# Mutations in a minibinder directed at TsaE

The target was the tRNA threonylcarbamoyladenosine biosynthesis protein TsaE from Chloroflexota: MTTAQLLERISKDETTTRRIGAALGHWLQPGDIVAVQGPLGAGKTRFIQGIAEGLGVTEPVQSPSFILIQAYSLPGGGRFYHVDLYRLEDPEAVWALGLWDLFDETAIIAMEWPERASGFIPEPYLRVTLIPVEDTIRHIRIEALGAFPLESLRALQTLLDRE

The starting design was an 85-residue minibinder: MPILKLADFEIVFERDKDGNLKLKEIKPESEAAKDLKITVEPLKDDDKPVKFEVEGDDVQGGIAVVENDPENNLVSISIKVLRKQ

The site comprised a target loop from Thr58 to Leu68, the following strand from Ile69 to Ser73, and a neighbouring surface bearing Arg79, Tyr81 and the helical residues Leu97 and Leu102. A binder strand paired with this edge, its Ala64 hydrogen bonding to target Ile69 through the backbone. All structures and binding effects described here were computed, and would need to be confirmed by experiment.

1. The first variant changed binder aspartate 47 to leucine and glycine 61 to tyrosine. Asp47, in a loop, had grazed target Pro60, and Gly61, in the pairing strand, target Phe66. Against the starting design, predicted binding was weaker. No reliable pose emerged to explain the loss.

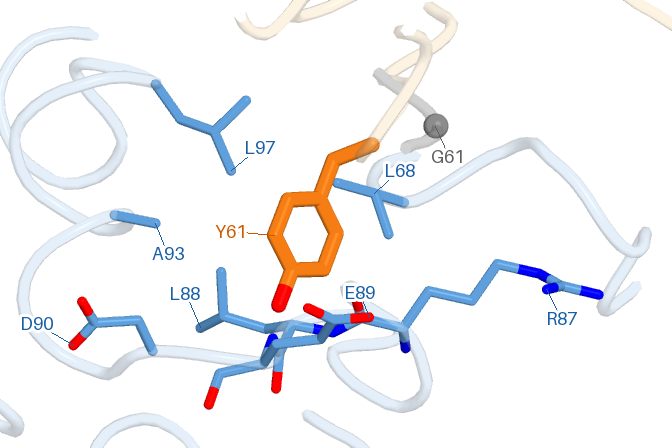
Glycine 61 to tyrosine, overlaid on the earlier pose near target Leu68, Arg87 and Leu97, with the old residue gray, the new orange and the target blue. In every panel, a dashed line is a polar contact in that particular model; the text goes by what most predictions agree on, which may be fewer bonds.

2. Binder proline 49 and glutamate 53 were both mutated to isoleucine. The loop proline had brushed target Pro60 and Gln62, and the strand glutamate had hydrogen bonded to target Ser65. The modelled variant looked like a worse binder than the current lead. Its pose was uncertain, but isoleucine's inability to form that side-chain bond may have contributed.

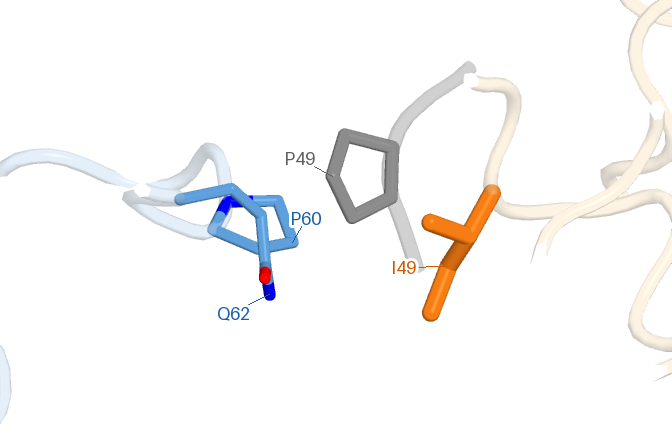
Proline 49 to isoleucine, overlaid on the earlier pose beside target Pro60 and Gln62.

3. Binder proline 2 to valine was combined with glycine 62 to asparagine. Pro2 had no lasting partner, while Gly62, in the pairing strand, had skimmed target Phe66, Ile67 and Leu68. The change was predicted to hurt binding. Without a dependable structure, the cause remained open.

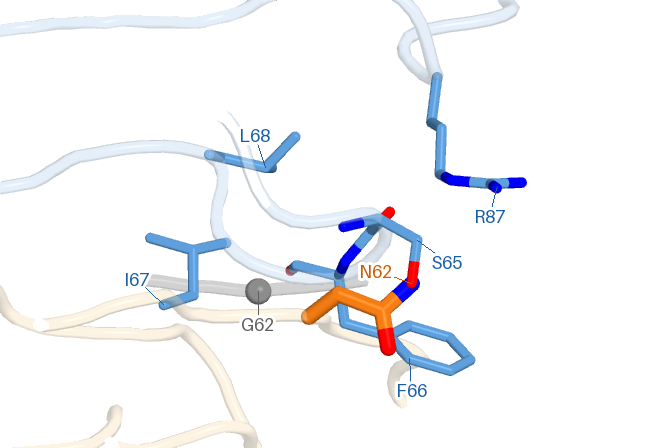
Glycine 62 to asparagine, overlaid on the earlier pose near target Phe66, Ile67 and Leu68.

4. In the binder's pairing strand, valine 65 was changed to isoleucine and glutamate 67 to phenylalanine. Val65 had rested on target Ala71, and Glu67 had formed a salt bridge with target Arg79. With both mutations present, the binder's grip was expected to stay about the same, and the current lead was kept. The pose was unresolved, but the salt bridge appeared dispensable in this combination.

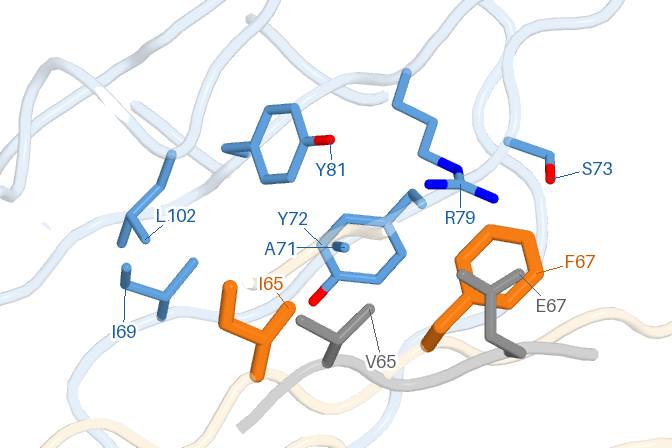
Valine 65 to isoleucine and glutamate 67 to phenylalanine, with target Ala71, Arg79 and Tyr81.

5. Binder valine 54 to tryptophan accompanied alanine 64 to leucine, both in strands. Val54 had lightly met target Phe66; Ala64 had lain against target Ile67 while bonding to Ile69. Predicted affinity decreased. The larger side chains may have crowded the paired strands, although no trustworthy pose confirmed this.

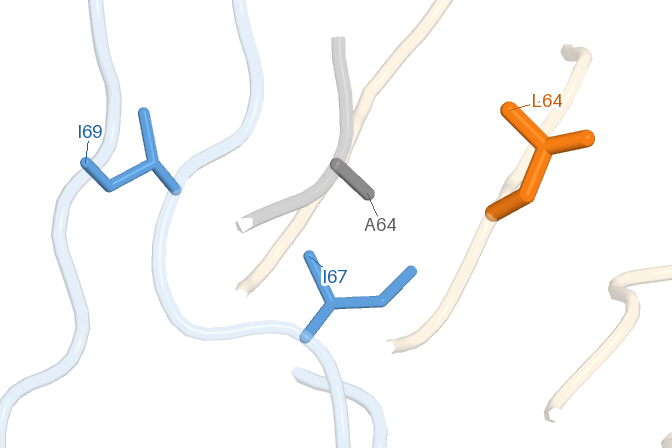
Alanine 64 to leucine, overlaid on the earlier pose beside target Ile67 and Ile69.

6. Binder lysine 48 was mutated to glutamine and leucine 82 to isoleucine. The loop lysine had grazed target Pro60, and the strand leucine had leaned on target Leu97. Compared with the current lead, computed binding was roughly equivalent, and neither mutation was retained. Ile82 still met target Leu97, while Gln48 found no stable partner. The pose shifted, adding backbone bonds to target Ile67 and Ile69 without evident net benefit.

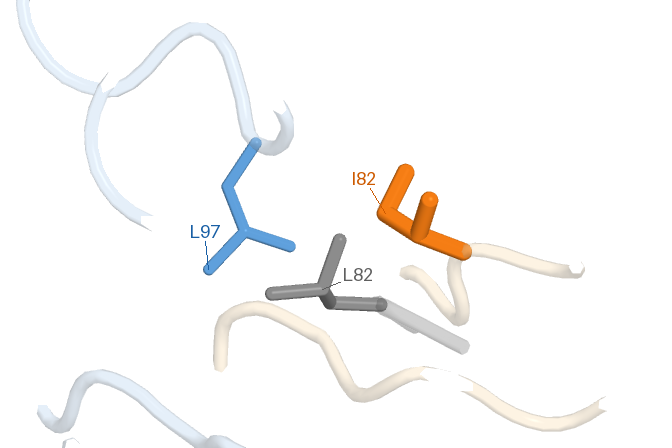
Leucine 82 to isoleucine, with target Leu97.

7. Binder isoleucine 3 to proline was paired with glycine 62 to asparagine. Ile3, in the N-terminal loop, had contacted target Arg79 and Tyr81, and Gly62 had skimmed target Phe66 to Leu68. In the prediction, this variant looked neither better nor worse than the current lead, which stayed in place. Its contacts were uncertain, but the result suggested that asparagine at 62 was not invariably harmful.

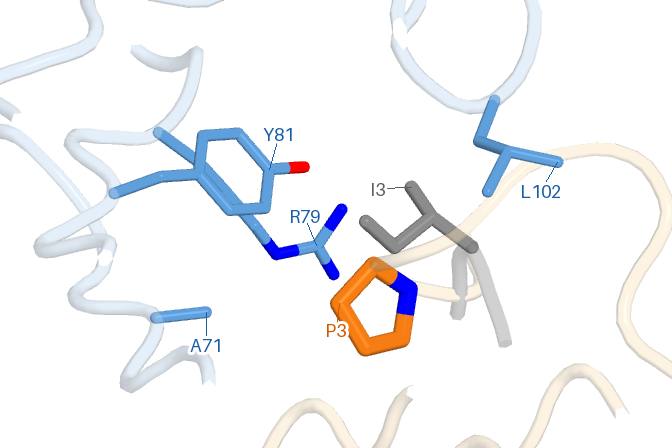
Isoleucine 3 to proline, with target Arg79, Tyr81 and Leu102.

8. Binder aspartate 47 was changed to glutamate and phenylalanine 52, in a strand, to aspartate. They had made marginal contact with target Pro60 and Ile67, respectively. The change hurt computed binding. The variant could not be placed reliably, though a carboxylate near nonpolar target Ile67 was a plausible liability.

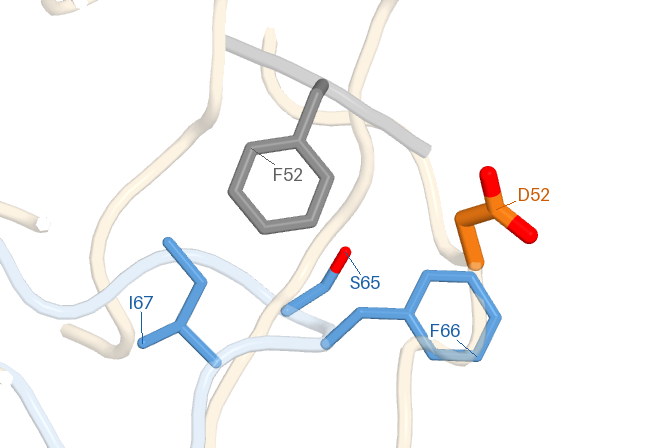
Phenylalanine 52 to aspartate, overlaid on the earlier pose near target Ser65, Phe66 and Ile67.

9. Binder glycine 61 was mutated to isoleucine and glycine 62 to leucine. Both had brushed target Phe66, and Gly62 also target Ile67 and Leu68. With these mutations, the binder's hold was expected to loosen. No clear pose resulted; the added bulk may have kept the backbones apart.

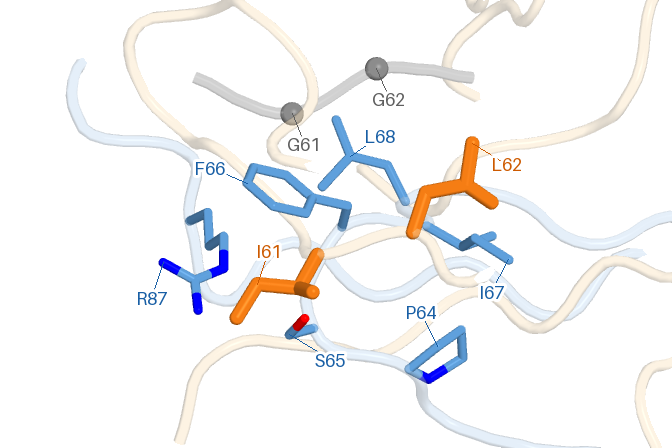
Glycine 61 to isoleucine and glycine 62 to leucine, overlaid on the earlier pose along target Pro64 to Leu68.

10. Binder lysine 5 to glutamate came with valine 65 to arginine. The loop lysine had no regular contact, and Val65 had rested on target Ala71. Predicted affinity increased greatly, and this variant became the current lead. Glu5 stayed unengaged, while Arg65 met target Ala71 close to the like charge of target Arg79, which hardly explained the gain. A shift in pose may have mattered more: binder Leu4 reached target Glu92, binder Leu43 met target Gln62, and binder Asp47 formed a salt bridge with target Arg18, although binder Ile3 left target Arg79.

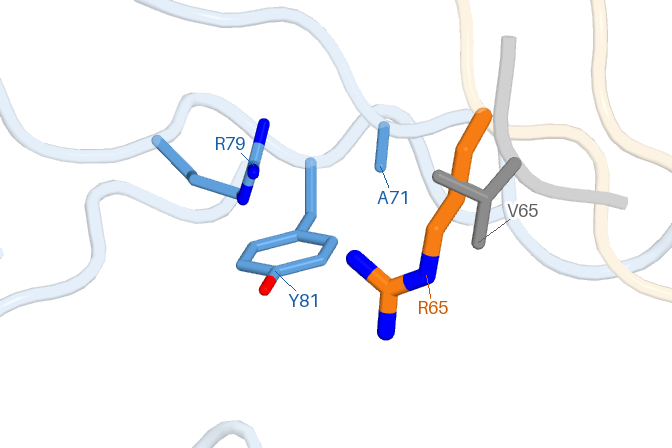
Valine 65 to arginine, with target Ala71, Arg79 and Tyr81.

11. Binder aspartate 35 was changed to glycine and asparagine 68 to glutamine. Helical Asp35 had no steady partner on the target; Asn68, in the pairing strand, had just reached target Thr58 and Glu59. Against the current lead, predicted binding was far weaker. The pose was indeterminate. Glycine may have destabilized the helix, but the two effects were not separated.

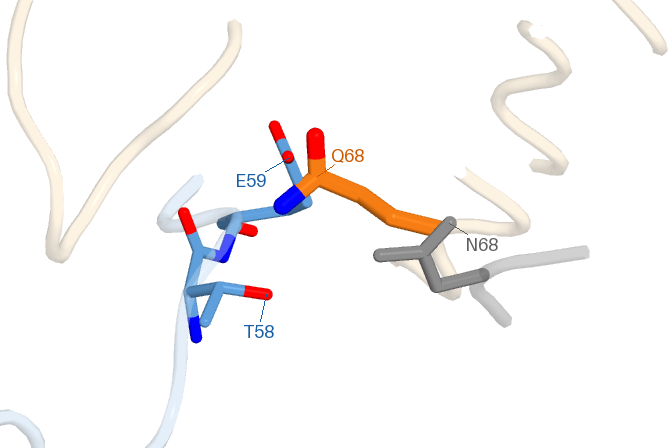
Asparagine 68 to glutamine, overlaid on the earlier pose beside target Thr58 and Glu59.

12. Binder glycine 61 was mutated to leucine and glycine 62 to tryptophan. In the current lead, Gly61 grazed target Phe66 and Leu97, and Gly62 shared backbone hydrogen bonds with target Phe66 and Leu68. The modelled variant looked like a much worse binder. It lacked a dependable pose, but as in variant 9, bulk may have obstructed backbone pairing.

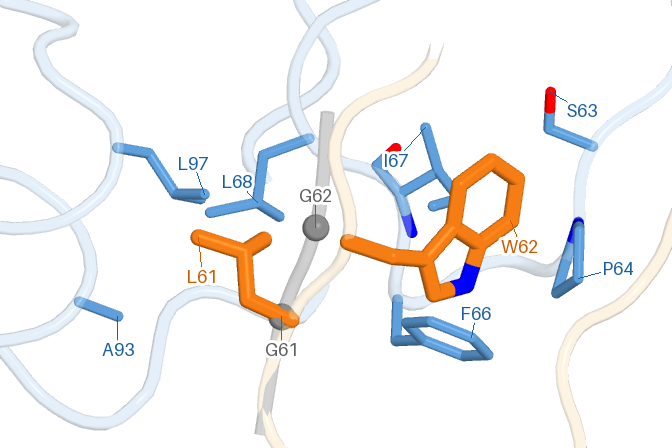
Glycine 61 to leucine and glycine 62 to tryptophan, overlaid on the earlier pose near target Phe66, Leu68 and Leu97.

13. Binder lysine 48 to tyrosine was combined with glutamate 53 to isoleucine. Lys48 had lain against target Gln62, and Glu53 had skimmed target Pro64. The change was predicted to impair binding. Yet Tyr48 hydrogen bonded to target Gln49 and covered target Pro60 to Gln62, while Ile53 still brushed target Pro64. These contacts did not account for the loss.

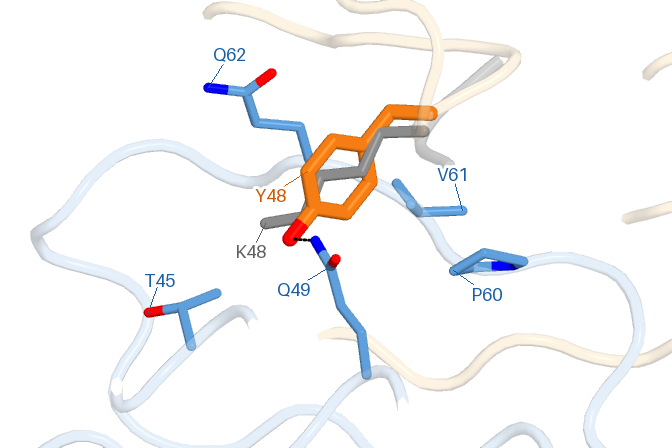
Lysine 48 to tyrosine, with target Gln49, Pro60, Val61 and Gln62.

14. Binder lysine 48 was changed to glycine and proline 49 to alanine. They had rested on target Gln62 and Pro60, respectively. With both present, the binder's hold was expected to slacken. Gly48 lost contact and Ala49 scarcely reached target Pro60. Binder Asp47 gave up salt bridges to target Arg18 and Arg46, though binder Asp46 took over the latter. A more flexible, less well packed loop may have been responsible.

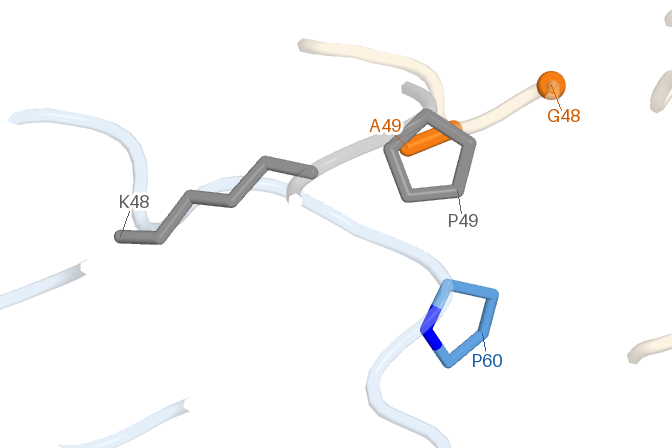
Lysine 48 to glycine and proline 49 to alanine near target Pro60, with the old binder overlaid on the new pose.

15. Binder aspartate 47 to alanine accompanied valine 59 to phenylalanine, both in loops. Asp47 had bridged target Arg18 and Arg46, near the like charge of target Glu53; Val59 had contacted target Phe66. Computed affinity decreased sharply. No pose was established, leaving lost charge pairing and aromatic crowding as possible causes.

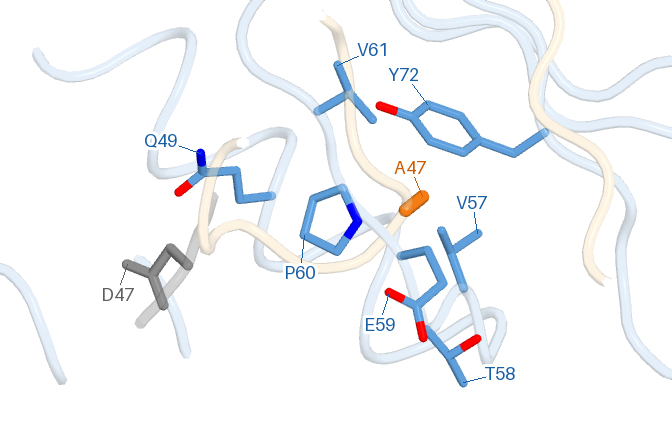
Aspartate 47 to alanine, overlaid on the earlier pose near target Gln49, Glu59 and Pro60.

16. Binder leucine 6 was mutated to glycine and asparagine 68 to glutamine. Leu6, in the N-terminal loop, had no lasting contact, and Asn68 had grazed target Thr58 and Glu59. Relative to the current lead, predicted binding was far stronger, and both mutations were kept. Gln68 hydrogen bonded to the backbone of target Thr58 and lay against target Pro60. Gly6 remained unengaged, but binder Ile3 now met target Leu97, and binder Leu4 moved from target Glu92 to Tyr81 and Leu102. The longer amide and a freer terminus may both have helped; variant 11 showed that Gln68 did not guarantee a gain.

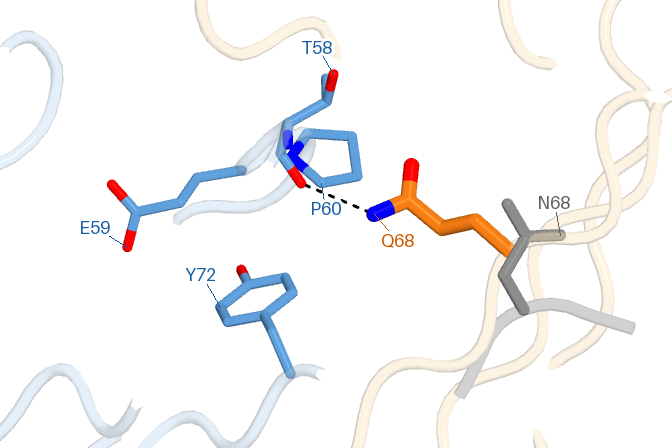
Asparagine 68 to glutamine, with target Thr58, Glu59, Pro60 and Tyr72.

17. Binder glutamate 53 and glycine 62 were both changed to arginine. Glu53 had hydrogen bonded to target Ser63 and Ser65, and Gly62 to the backbone of target Phe66, Leu68 and Ile69. In the model, this looked like a far poorer binder than the current lead. It adopted a different pose, with Arg53 disengaged and Arg62 forming a salt bridge to target Asp104 beside the positive target Arg79. The new bridge apparently could not compensate for losing the earlier arrangement.

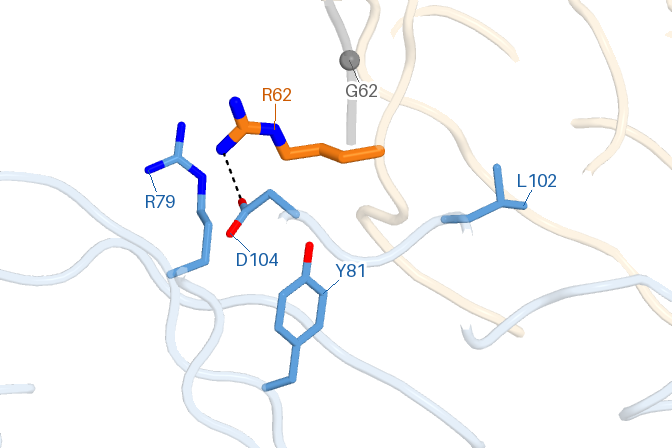
Glycine 62 to arginine near target Arg79 and Asp104, with the old binder overlaid on the new pose.

18. Binder proline 49 to tyrosine was paired with aspartate 58 to asparagine, both in loops. Pro49 had rested on target Pro60, while Asp58 had no regular partner. The change was predicted to help binding and was retained. Tyr49 spread across target Gln49, Glu59 and Pro60, and Asn58 remained free. Binder Asp47 lost its bridge to target Arg18, and binder Lys48 its contacts with target Glu59 and Gln62. The broad ring may have outweighed these losses, although it was not tested alone.

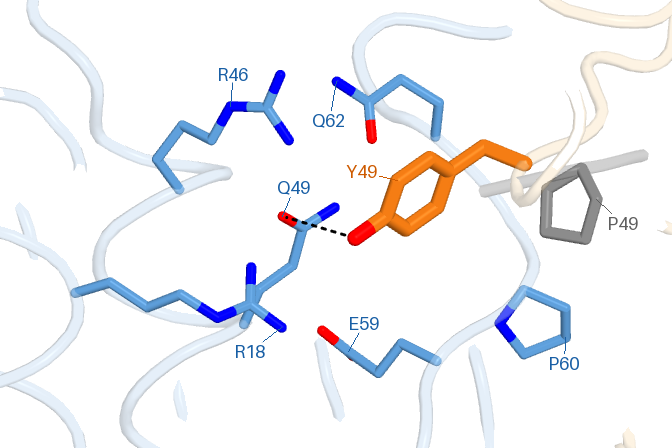
Proline 49 to tyrosine, with target Gln49, Glu59 and Pro60.

Variant 18 was the best design overall, carrying Glu5, Gly6, Tyr49, Asn58, Arg65 and Gln68. It was predicted to bind far better than the starting design, with a confidently modelled interface.

Its sequence was: MPILEGADFEIVFERDKDGNLKLKEIKPESEAAKDLKITVEPLKDDDKYVKFEVEGDNVQGGIARVEQDPENNLVSISIKVLRKQ

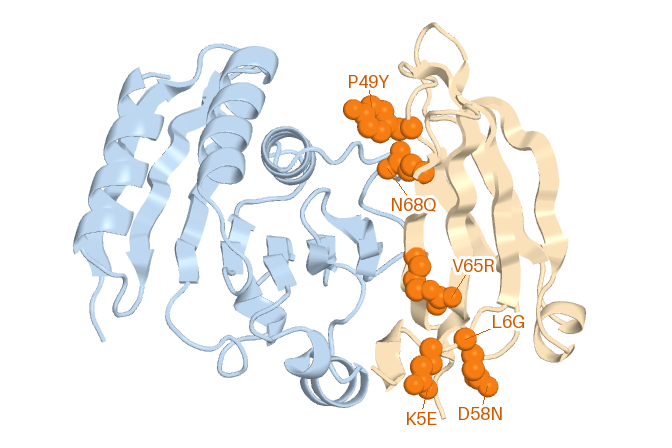
The final complex, with the target pale blue, the binder pale orange and side chains differing from the start as orange spheres.

The predictions favored a binder that engaged this target's backbone. Binder Gly62, Ala64 and Val66 paired with the target stretch from Phe66 to Ala71, and binder Val50 with target Pro60 and Gln62. Nonpolar side chains flanked these bonds: binder Phe52 and Ile79 on target Ile67, binder Val54 on target Phe66, and binder Ile63 on target Ile69. The binder's Met1, Ile3 and Leu4 covered the target's hydrophobic patch of Tyr81, Leu97 and Leu102.

Around target Thr58 to Pro60, the favored design offered an aromatic ring at binder position 49 and a long amide at 68, though each arrived with a second mutation. The predictions also favored keeping binder positions 61, 62 and 64 small, 52 nonpolar, 47 as aspartate and 53 as glutamate. Variants with bulky residues at those small positions, or replacements at the other three, consistently fared worse, although the paired mutations left individual contributions uncertain.